Substitutions in a nanobody against an acylphosphatase-like domain

A tryptophan, set in a helix beside a β-strand, is the most distinctive residue of the site studied here. It belongs to an acylphosphatase-like domain-containing protein from a marine metagenome, and the binder is a 125-residue nanobody (VHH). Nothing here is measured: structures and binding effects alike are computational predictions.

Target sequence: MSKITRFVVKGHVQGVGFRWATREQALQRGLCGWVQNCSDGSVEVLAKGAENTLSSFKTWLWQGPSGSRVSEIHVTLKEEESVADTFYIR

Starting binder: QVQLVESGGGLVQTGGSLRLSCAASGRTSLIYSMGWFRQAPGKEREFVSSIYSSNGRTFYANSVKGRFTISRDNAKNTVYLQMNSLKAEDTAVYYCAATTEVIITREGITSFQYWGQGTQVTVSS

Structure prediction before any mutation:
Amino acid sequence: MSKITRFVVKGHVQGVGFRWATREQALQRGLCGWVQNCSDGSVEVLAKGAENTLSSFKTWLWQGPSGSRVSEIHVTLKEEESVADTFYIR
Amino acid sequence: QVQLVESGGGLVQTGGSLRLSCAASGRTSLIYSMGWFRQAPGKEREFVSSIYSSNGRTFYANSVKGRFTISRDNAKNTVYLQMNSLKAEDTAVYYCAATTEVIITREGITSFQYWGQGTQVTVSS
């Protein structure tokens, strides 16, 4: 069953390739959605997919790419909405 | 918003059992986790148990593992805490809690947003 989940990743997460790595990890898992940098220094991710896939994706987000340091992840469930057929950086 | 109503508290002898219930109402489709906390007189509120609404994964404080079981009835938006082998140290007000947003840190999940009014559990010898 597909779910839509919003992740806000806090820490030293911008300028370290986080968005590019997130897109690669999401595509490998067949997730749809997007990732973006926020003005407060966080990285925001919206991901749609199976619950078990989103769980493994969350575990990866916690680690991030080399050079990042994740301090917090804020997770919110989202009600059904339209999401592109791919995963992109915006 | 989410409202929580606890029931099932009471007086029980050491070694006995009680089952607590917590019914959730309101925007329950967005609940990420529900759980139980307790507060004994003069002490800080402490975590007892929680359950994810999505996959049913459960968590327990070390002090209650093996004696307490959390479960959920998805159709009724209700969680239960089965408390067996009760001890005097389990005496406390038990609070149901729920959250629609989870903040994960290196030390785990840190907060719940919604709270019930509490139900008293008293264990006498």

Numbering runs sequentially along each chain and follows no antibody scheme. In the starting model, the binder's CDR3 lies along the target's strand, with V102 and I104 forming backbone hydrogen bonds to target V75 and I73. Binder I104 and R106 rest against the tryptophan, W62. CDR1 reaches target L77 and E79, the latter through a salt bridge from binder R27, while CDR2 meets target E51. Each trial alters the best design so far, called the parent sequence, and all substitutions are in the binder.

Trial 1. Y32V replaces a CDR1 tyrosine that hydrogen-bonds to target K58 and packs against V75 and L77. In this variant, the binder's predicted hold on the target is about the same, and the parent sequence stays. The valine keeps only the L77 contact, while binder S29 gains a hydrogen bond to target E79 and binder E101 settles against target H74. These gains may offset the losses, or the ring may contribute little.

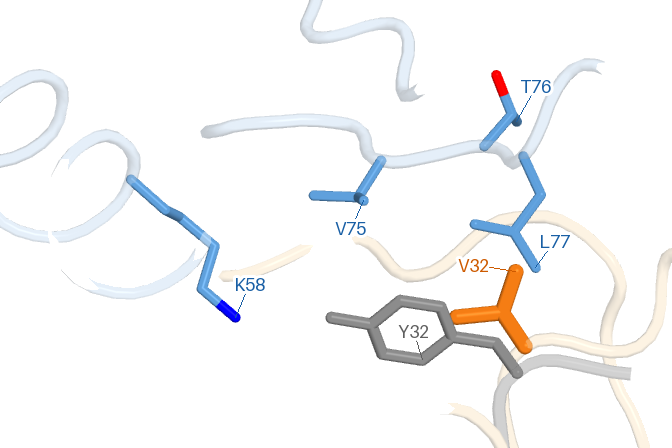
Y32V beside target K58, V75, T76 and L77, with the old side chain in gray, the new one in orange and target residues in blue. These views use one predicted model apiece and draw its polar contacts as dashes; some don't hold up in repeat predictions, and the text doesn't count them.

Trial 2. T100R, I103S and R106F alter CDR3 together. T100 grazes target V75 to L77, I103 packs against H74, and R106 lies on W62 and hydrogen-bonds to the V70 backbone, close to the like-charged R69. Applied to the parent sequence, the set is predicted to disfavor binding and is dropped. No reliable pose emerges, and the loss cannot be assigned to any one substitution.

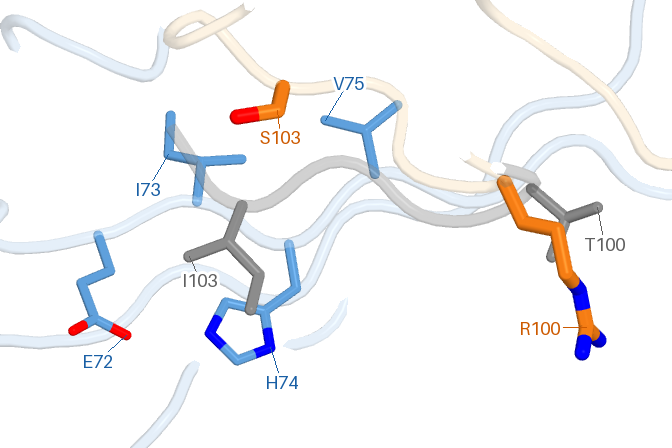
T100R and I103S near target E72 to V75, with the variant overlaid on the parent's pose.

Trial 3. I103F puts an aromatic ring in place of the isoleucine that rests on target H74. The model suggests that this leaves affinity lower than before, so isoleucine stays. The variant cannot be placed on the target with confidence. Since both residues are hydrophobic, shape may be what matters: β-branched isoleucine favors the extended backbone that strand pairing requires.

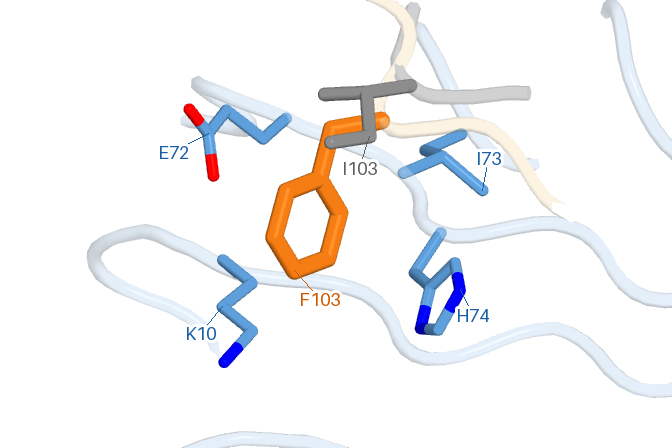
I103F with target K10, E72, I73 and H74.

Trial 4. T100F enlarges a CDR3 residue that only brushes target V75, T76 and L77. Carrying it, the binder is predicted to bind better, and the variant becomes the parent sequence. The phenylalanine touches the target no more than the threonine does. Elsewhere, binder E101 gains packing on target H74 and binder Y32 loses its hydrogen bond to target K58. The contacts do not explain the gain, though an effect on loop shape is possible.

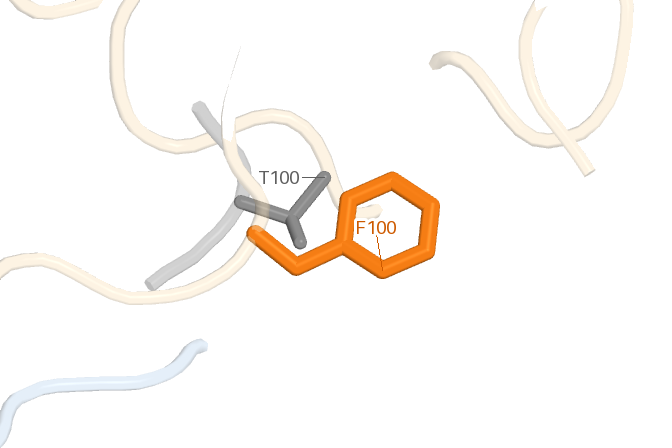
T100F, with no target residue near enough to be drawn.

Trial 5. L30V, E101R and I104L span CDR1 and CDR3. L30 packs against target E79; E101 hydrogen-bonds to H74 and lies against it and T76; I104 packs on K58 and W62 and pairs with the I73 backbone. When all three are introduced, predicted binding is greatly weakened, and none is kept. No dependable pose is found. The charge reversal is the most drastic change chemically, but its effect is not isolated.

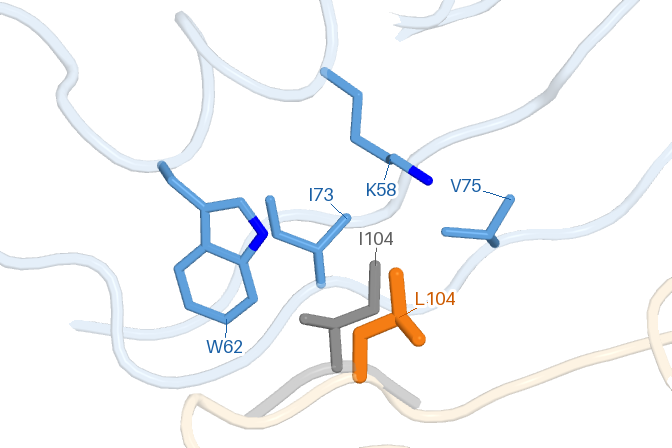
I104L among target K58, W62, I73 and V75.

Trial 6. S54I replaces a CDR2 serine that, in the current parent, hydrogen-bonds to target E51. The computed effect is to raise affinity, and the substitution is carried forward. Isoleucine gives up the hydrogen bond and packs against E51 instead. An exposed hydrogen bond competes with water and is often worth little, so covering the nonpolar stem of the glutamate is plausibly the better use of this position.

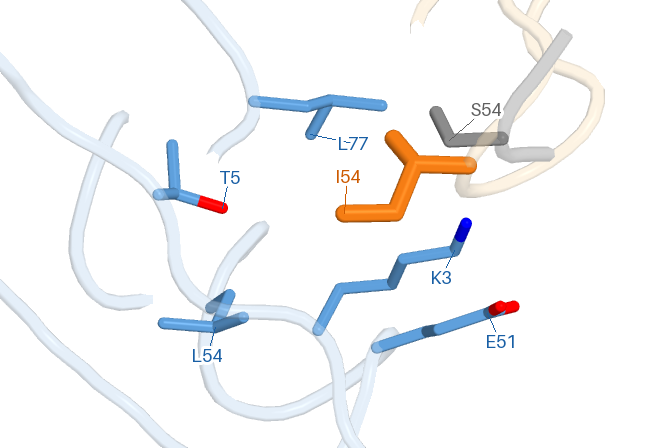
S54I with target K3, T5, E51, L54 and L77.

Trial 7. Y52D places an acid in CDR2, where the tyrosine makes only slight contact with target K58. In this variant, the modelled hold on the target is weaker, and tyrosine is retained. The aspartate makes no lasting contact with the target. It is probably too short to pair with the lysine, and the lost ring may have supported the binder's own loops.

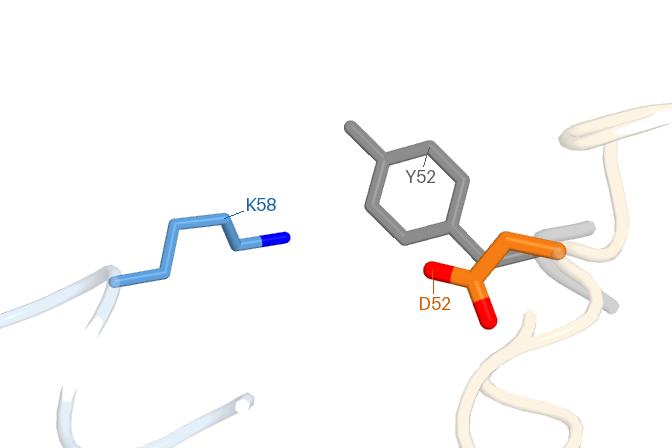
Y52D and target K58.

Trial 8. V102T adds a hydroxyl to the CDR3 residue whose backbone pairs with target V75. Applied to the parent sequence, it is predicted to disfavor binding strongly and is discarded. The variant has no trustworthy pose. Threonine has nearly the shape of valine and the same backbone groups, which suggests that the position needs a nonpolar side chain, perhaps to shield the paired strands from water.

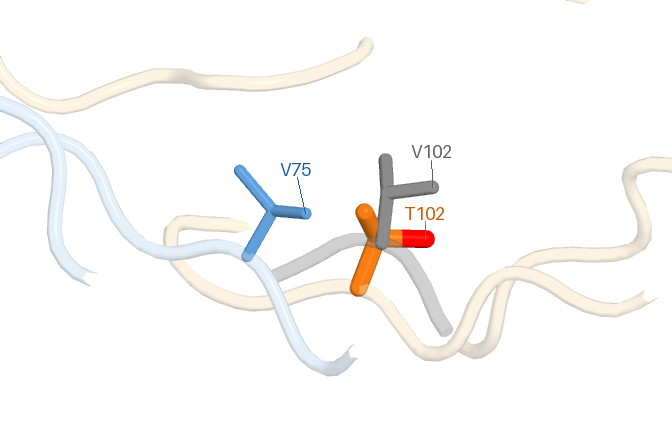
V102T and target V75.

Trial 9. Y32W, F100P and R106K are tested together. Y32 packs against target V75 and L77, F100 skims V75 to L77, and R106 contacts W62 and the V70 backbone. The model suggests that the combination leaves affinity far lower than before, and it is not adopted. No pose is well supported. Proline could distort CDR3 and tryptophan could crowd the interface, but the three effects cannot be separated.

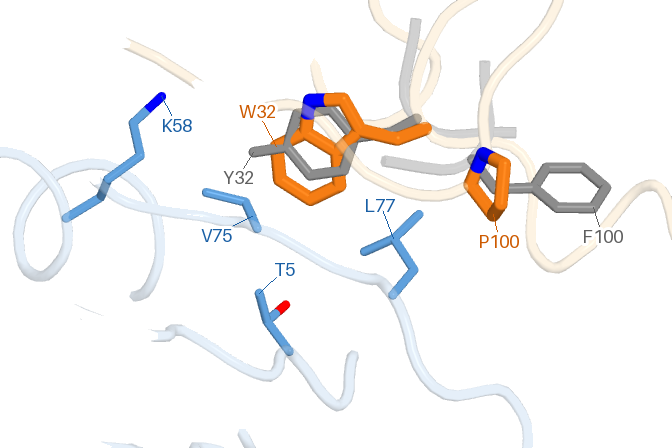
Y32W and F100P with target T5, K58, V75 and L77.

Trial 10. Y32R brings a positive charge to the position that rests on target V75 and L77. Carrying it, the binder is expected to bind much worse than the parent sequence, which stands. The model finds no convincing arrangement of the complex. Because valine is tolerated here, the likely problem is less the missing ring than a long cation on a hydrophobic patch near target K58.

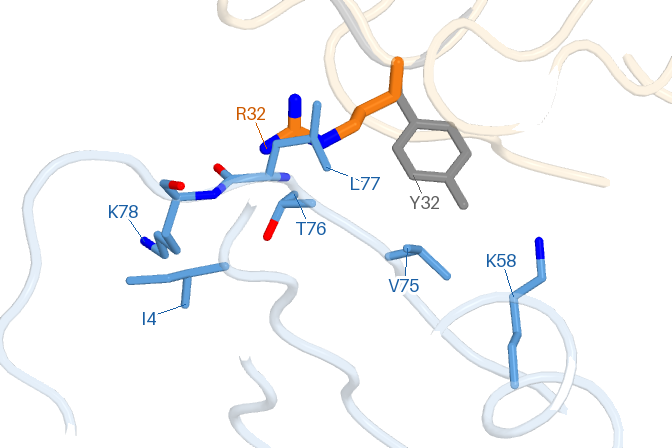
Y32R overlaid on the parent's pose, with target I4, K58 and V75 to K78.

Trial 11. I103R exchanges the isoleucine on target H74 for arginine. When it is introduced, predicted binding is sharply weakened, so isoleucine again stays. The arginine still packs on H74 and even forms a salt bridge with target E72, while binder R106 now sits near the like-charged target R69. That repulsion may contribute, but phenylalanine also fares worse here, pointing to a preference for a compact, branched residue that a salt bridge cannot outweigh.

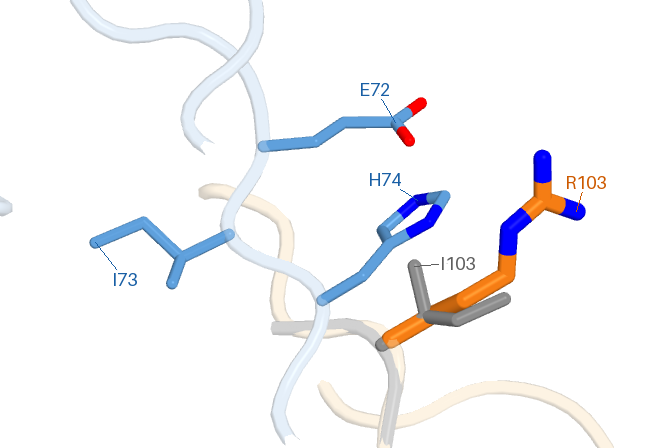
I103R with target E72, I73 and H74.

Trial 12. T105I removes the hydroxyl of a CDR3 threonine that packs against target E72 and adds bulk. Its computed effect is to lower affinity substantially, and it is not kept. No pose can be assigned with confidence. A larger, wholly nonpolar side chain may fit poorly beside the carboxylate, or the loop may need the hydroxyl to keep its shape.

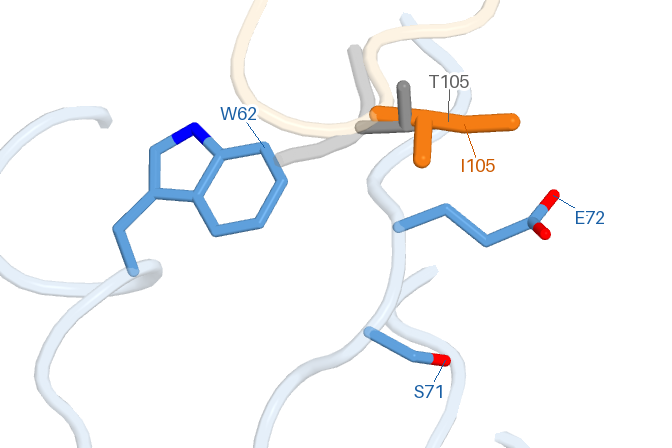
T105I with target W62, S71 and E72.

Trial 13. R106I replaces the arginine that lies on target W62 and hydrogen-bonds to the V70 backbone. In this variant, the predicted hold on the target is weaker, and arginine remains. Isoleucine keeps the W62 contact but cannot make the hydrogen bond. Binder I103 gains packing on target E72, while binder L30 loses it on target L77. Arginine probably suits the site because its flat, charged tip can both lie against a ring and donate hydrogen bonds.

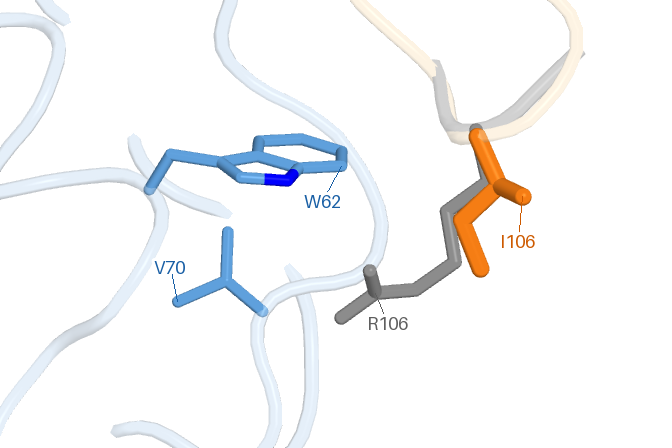
R106I with target W62 and V70.

Trial 14. I104H alters the residue that packs against target K58, W62 and V75 and pairs with the I73 backbone. Applied to the parent sequence, it is predicted to disfavor binding and is set aside. Histidine preserves the backbone pairing and the W62 contact, but trades packing on K58 and V75 for a hydrogen bond to K58. This niche between helix and strand appears to reward nonpolar filling over a polar partner for the lysine.

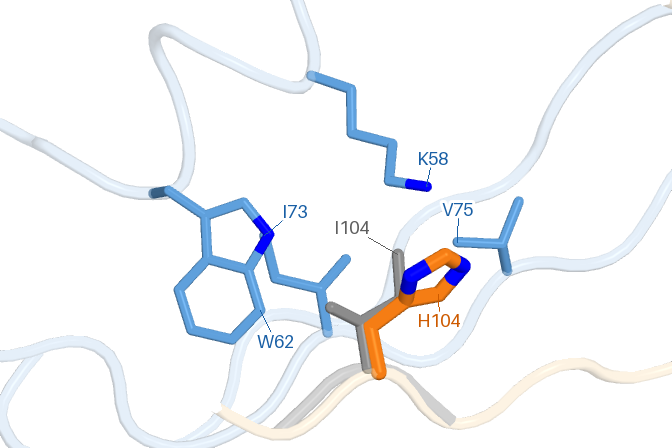
I104H among target K58, W62, I73 and V75.

Trial 15. I31L, Y52T and I103P change one residue in each CDR. I31 and Y52 lightly touch target L77 and K58, respectively, and I103 packs on H74. The model suggests that affinity ends far lower than before, and the parent sequence is unchanged. The complex has no reliable pose. Proline could disrupt the strand between the paired residues V102 and I104, although the other substitutions may share responsibility.

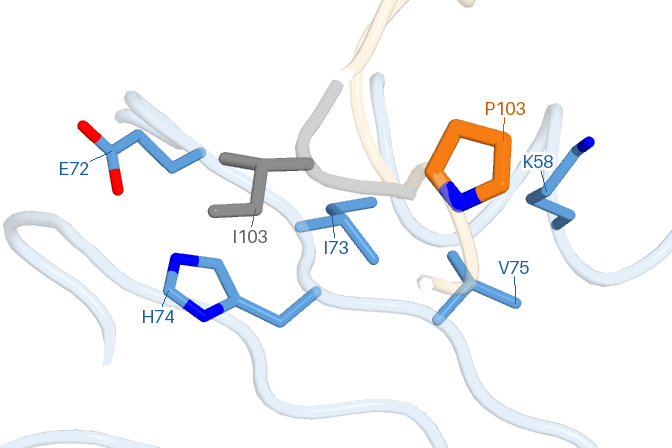
I103P overlaid on the parent's pose, with target K58 and E72 to V75.

Trial 16. Y32V, N55G and T105S each shorten a side chain. Y32 packs against target V75 and L77, N55 grazes target E51 and S55, and T105 packs on E72. Carrying all three, the binder is predicted to bind far better, and this becomes the parent sequence. V32 now rests on target T76 and L77, G55 remains peripheral, and S105 only brushes W62, S71 and E72. Binder I103 gains packing on target E72. Less bulk may let the loops seat more closely, but no substitution can be credited individually; Y32V alone is neutral in the starting background.

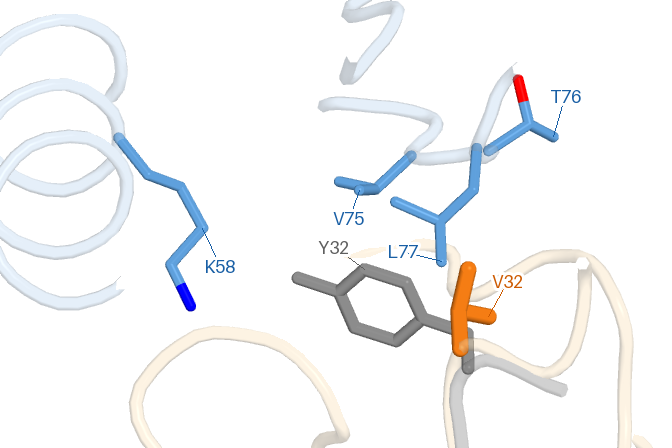
Y32V with target K58, V75, T76 and L77.

Trial 17. L30E puts an acid in place of the CDR1 leucine that now packs against target L77, K78 and E79. When it is introduced, predicted binding is severely weakened, and leucine is kept. The glutamate makes only glancing contact with L77, and the salt bridge from binder R27 to target E79 disappears. Lost hydrophobic packing and repulsion from E79 probably act together.

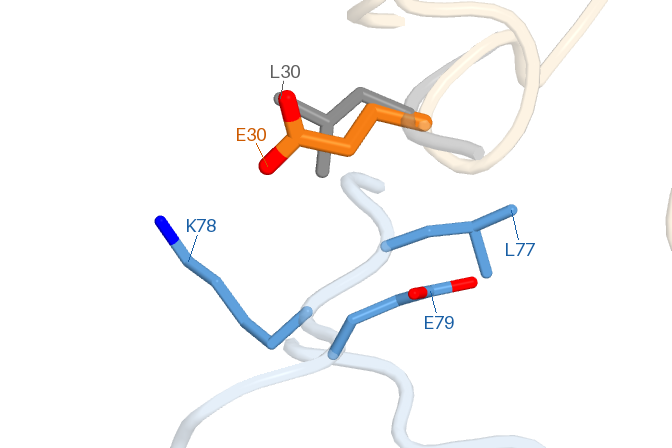
L30E with target L77, K78 and E79.

Trial 18. I31Y enlarges a CDR1 residue that scarcely reaches target L77. The computed effect is to lower affinity, and the substitution is dropped. Tyrosine makes no closer contact. Binder V32 gains packing on target V75, but binder R27 and S29 both lose their bonds to target E79. The ring may therefore act indirectly, by shifting CDR1.

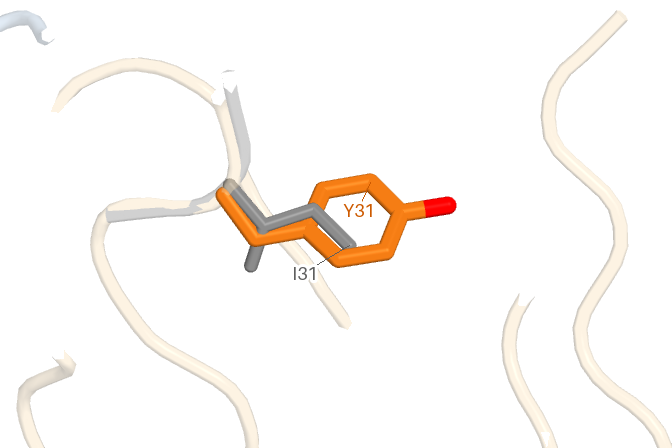
I31Y, with no target residue within drawing range.

Trial 19. I54A trims the binder isoleucine that now packs against target K3, E51, L54 and L77. In this variant, the modelled hold on the target is weaker, and isoleucine is retained. Alanine keeps only a faint contact with E51. Together with the earlier gain over serine, this suggests that the position needs enough nonpolar bulk to fill the space between these residues.

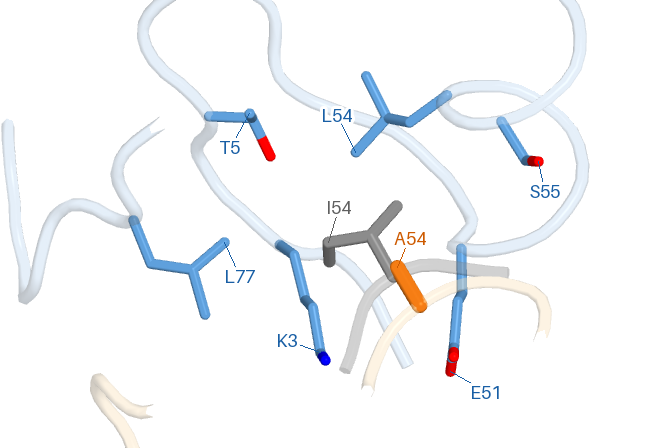
I54A with target K3, T5, E51, L54, S55 and L77.

The best design overall is that of trial 16, carrying Y32V, S54I, N55G, T100F and T105S. It is predicted to bind far better than the starting binder, and its interface is modelled with confidence.

Final binder: QVQLVESGGGLVQTGGSLRLSCAASGRTSLIVSMGWFRQAPGKEREFVSSIYSIGGRTFYANSVKGRFTISRDNAKNTVYLQMNSLKAEDTAVYYCAATFEVIISREGITSFQYWGQGTQVTVSS

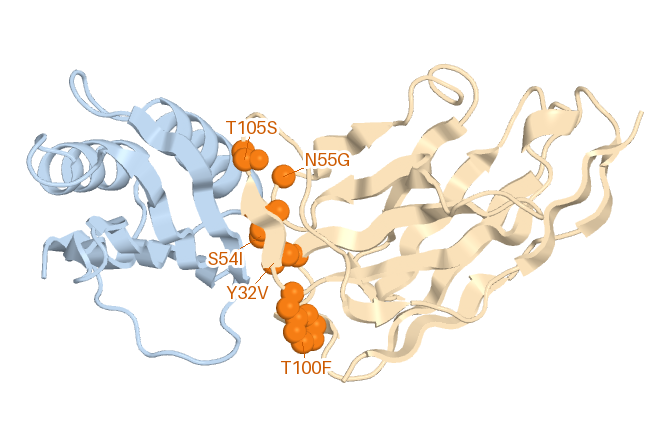
The final complex, with the target in pale blue, the binder in pale orange and side chains that differ from the start as orange spheres.

The predictions favor, above all, a CDR3 that pairs with the target's strand at I73 and V75 through nonpolar, β-branched residues. Binder V102 holds the pairing, I103 covers target E72 and H74, and I104 fills the space by target K58, W62 and V75. On either side, binder E101 hydrogen-bonds to target H74, and arginine at 106 is preferred to isoleucine against W62. Phenylalanine at 100 is favored despite little direct contact.

Around target L77, the predictions favor aliphatic side chains at binder positions 30, 32 and 54. Polar contacts border this patch: binder R27 and S29 engage target E79, and the binder's framework residue R72 forms a salt bridge with target E51. Glycine at 55 and serine at 105 belong to the best design, though they are tested only alongside Y32V.

The predictions disfavor charge at binder positions 30, 32, 52 and 103, polar replacements at 102 and 104, added bulk at 31, 103 and 105, and a small side chain at 54. Where a substitution trades a well-fitted hydrophobic residue for a new hydrogen bond or salt bridge, the model prefers the hydrophobic residue.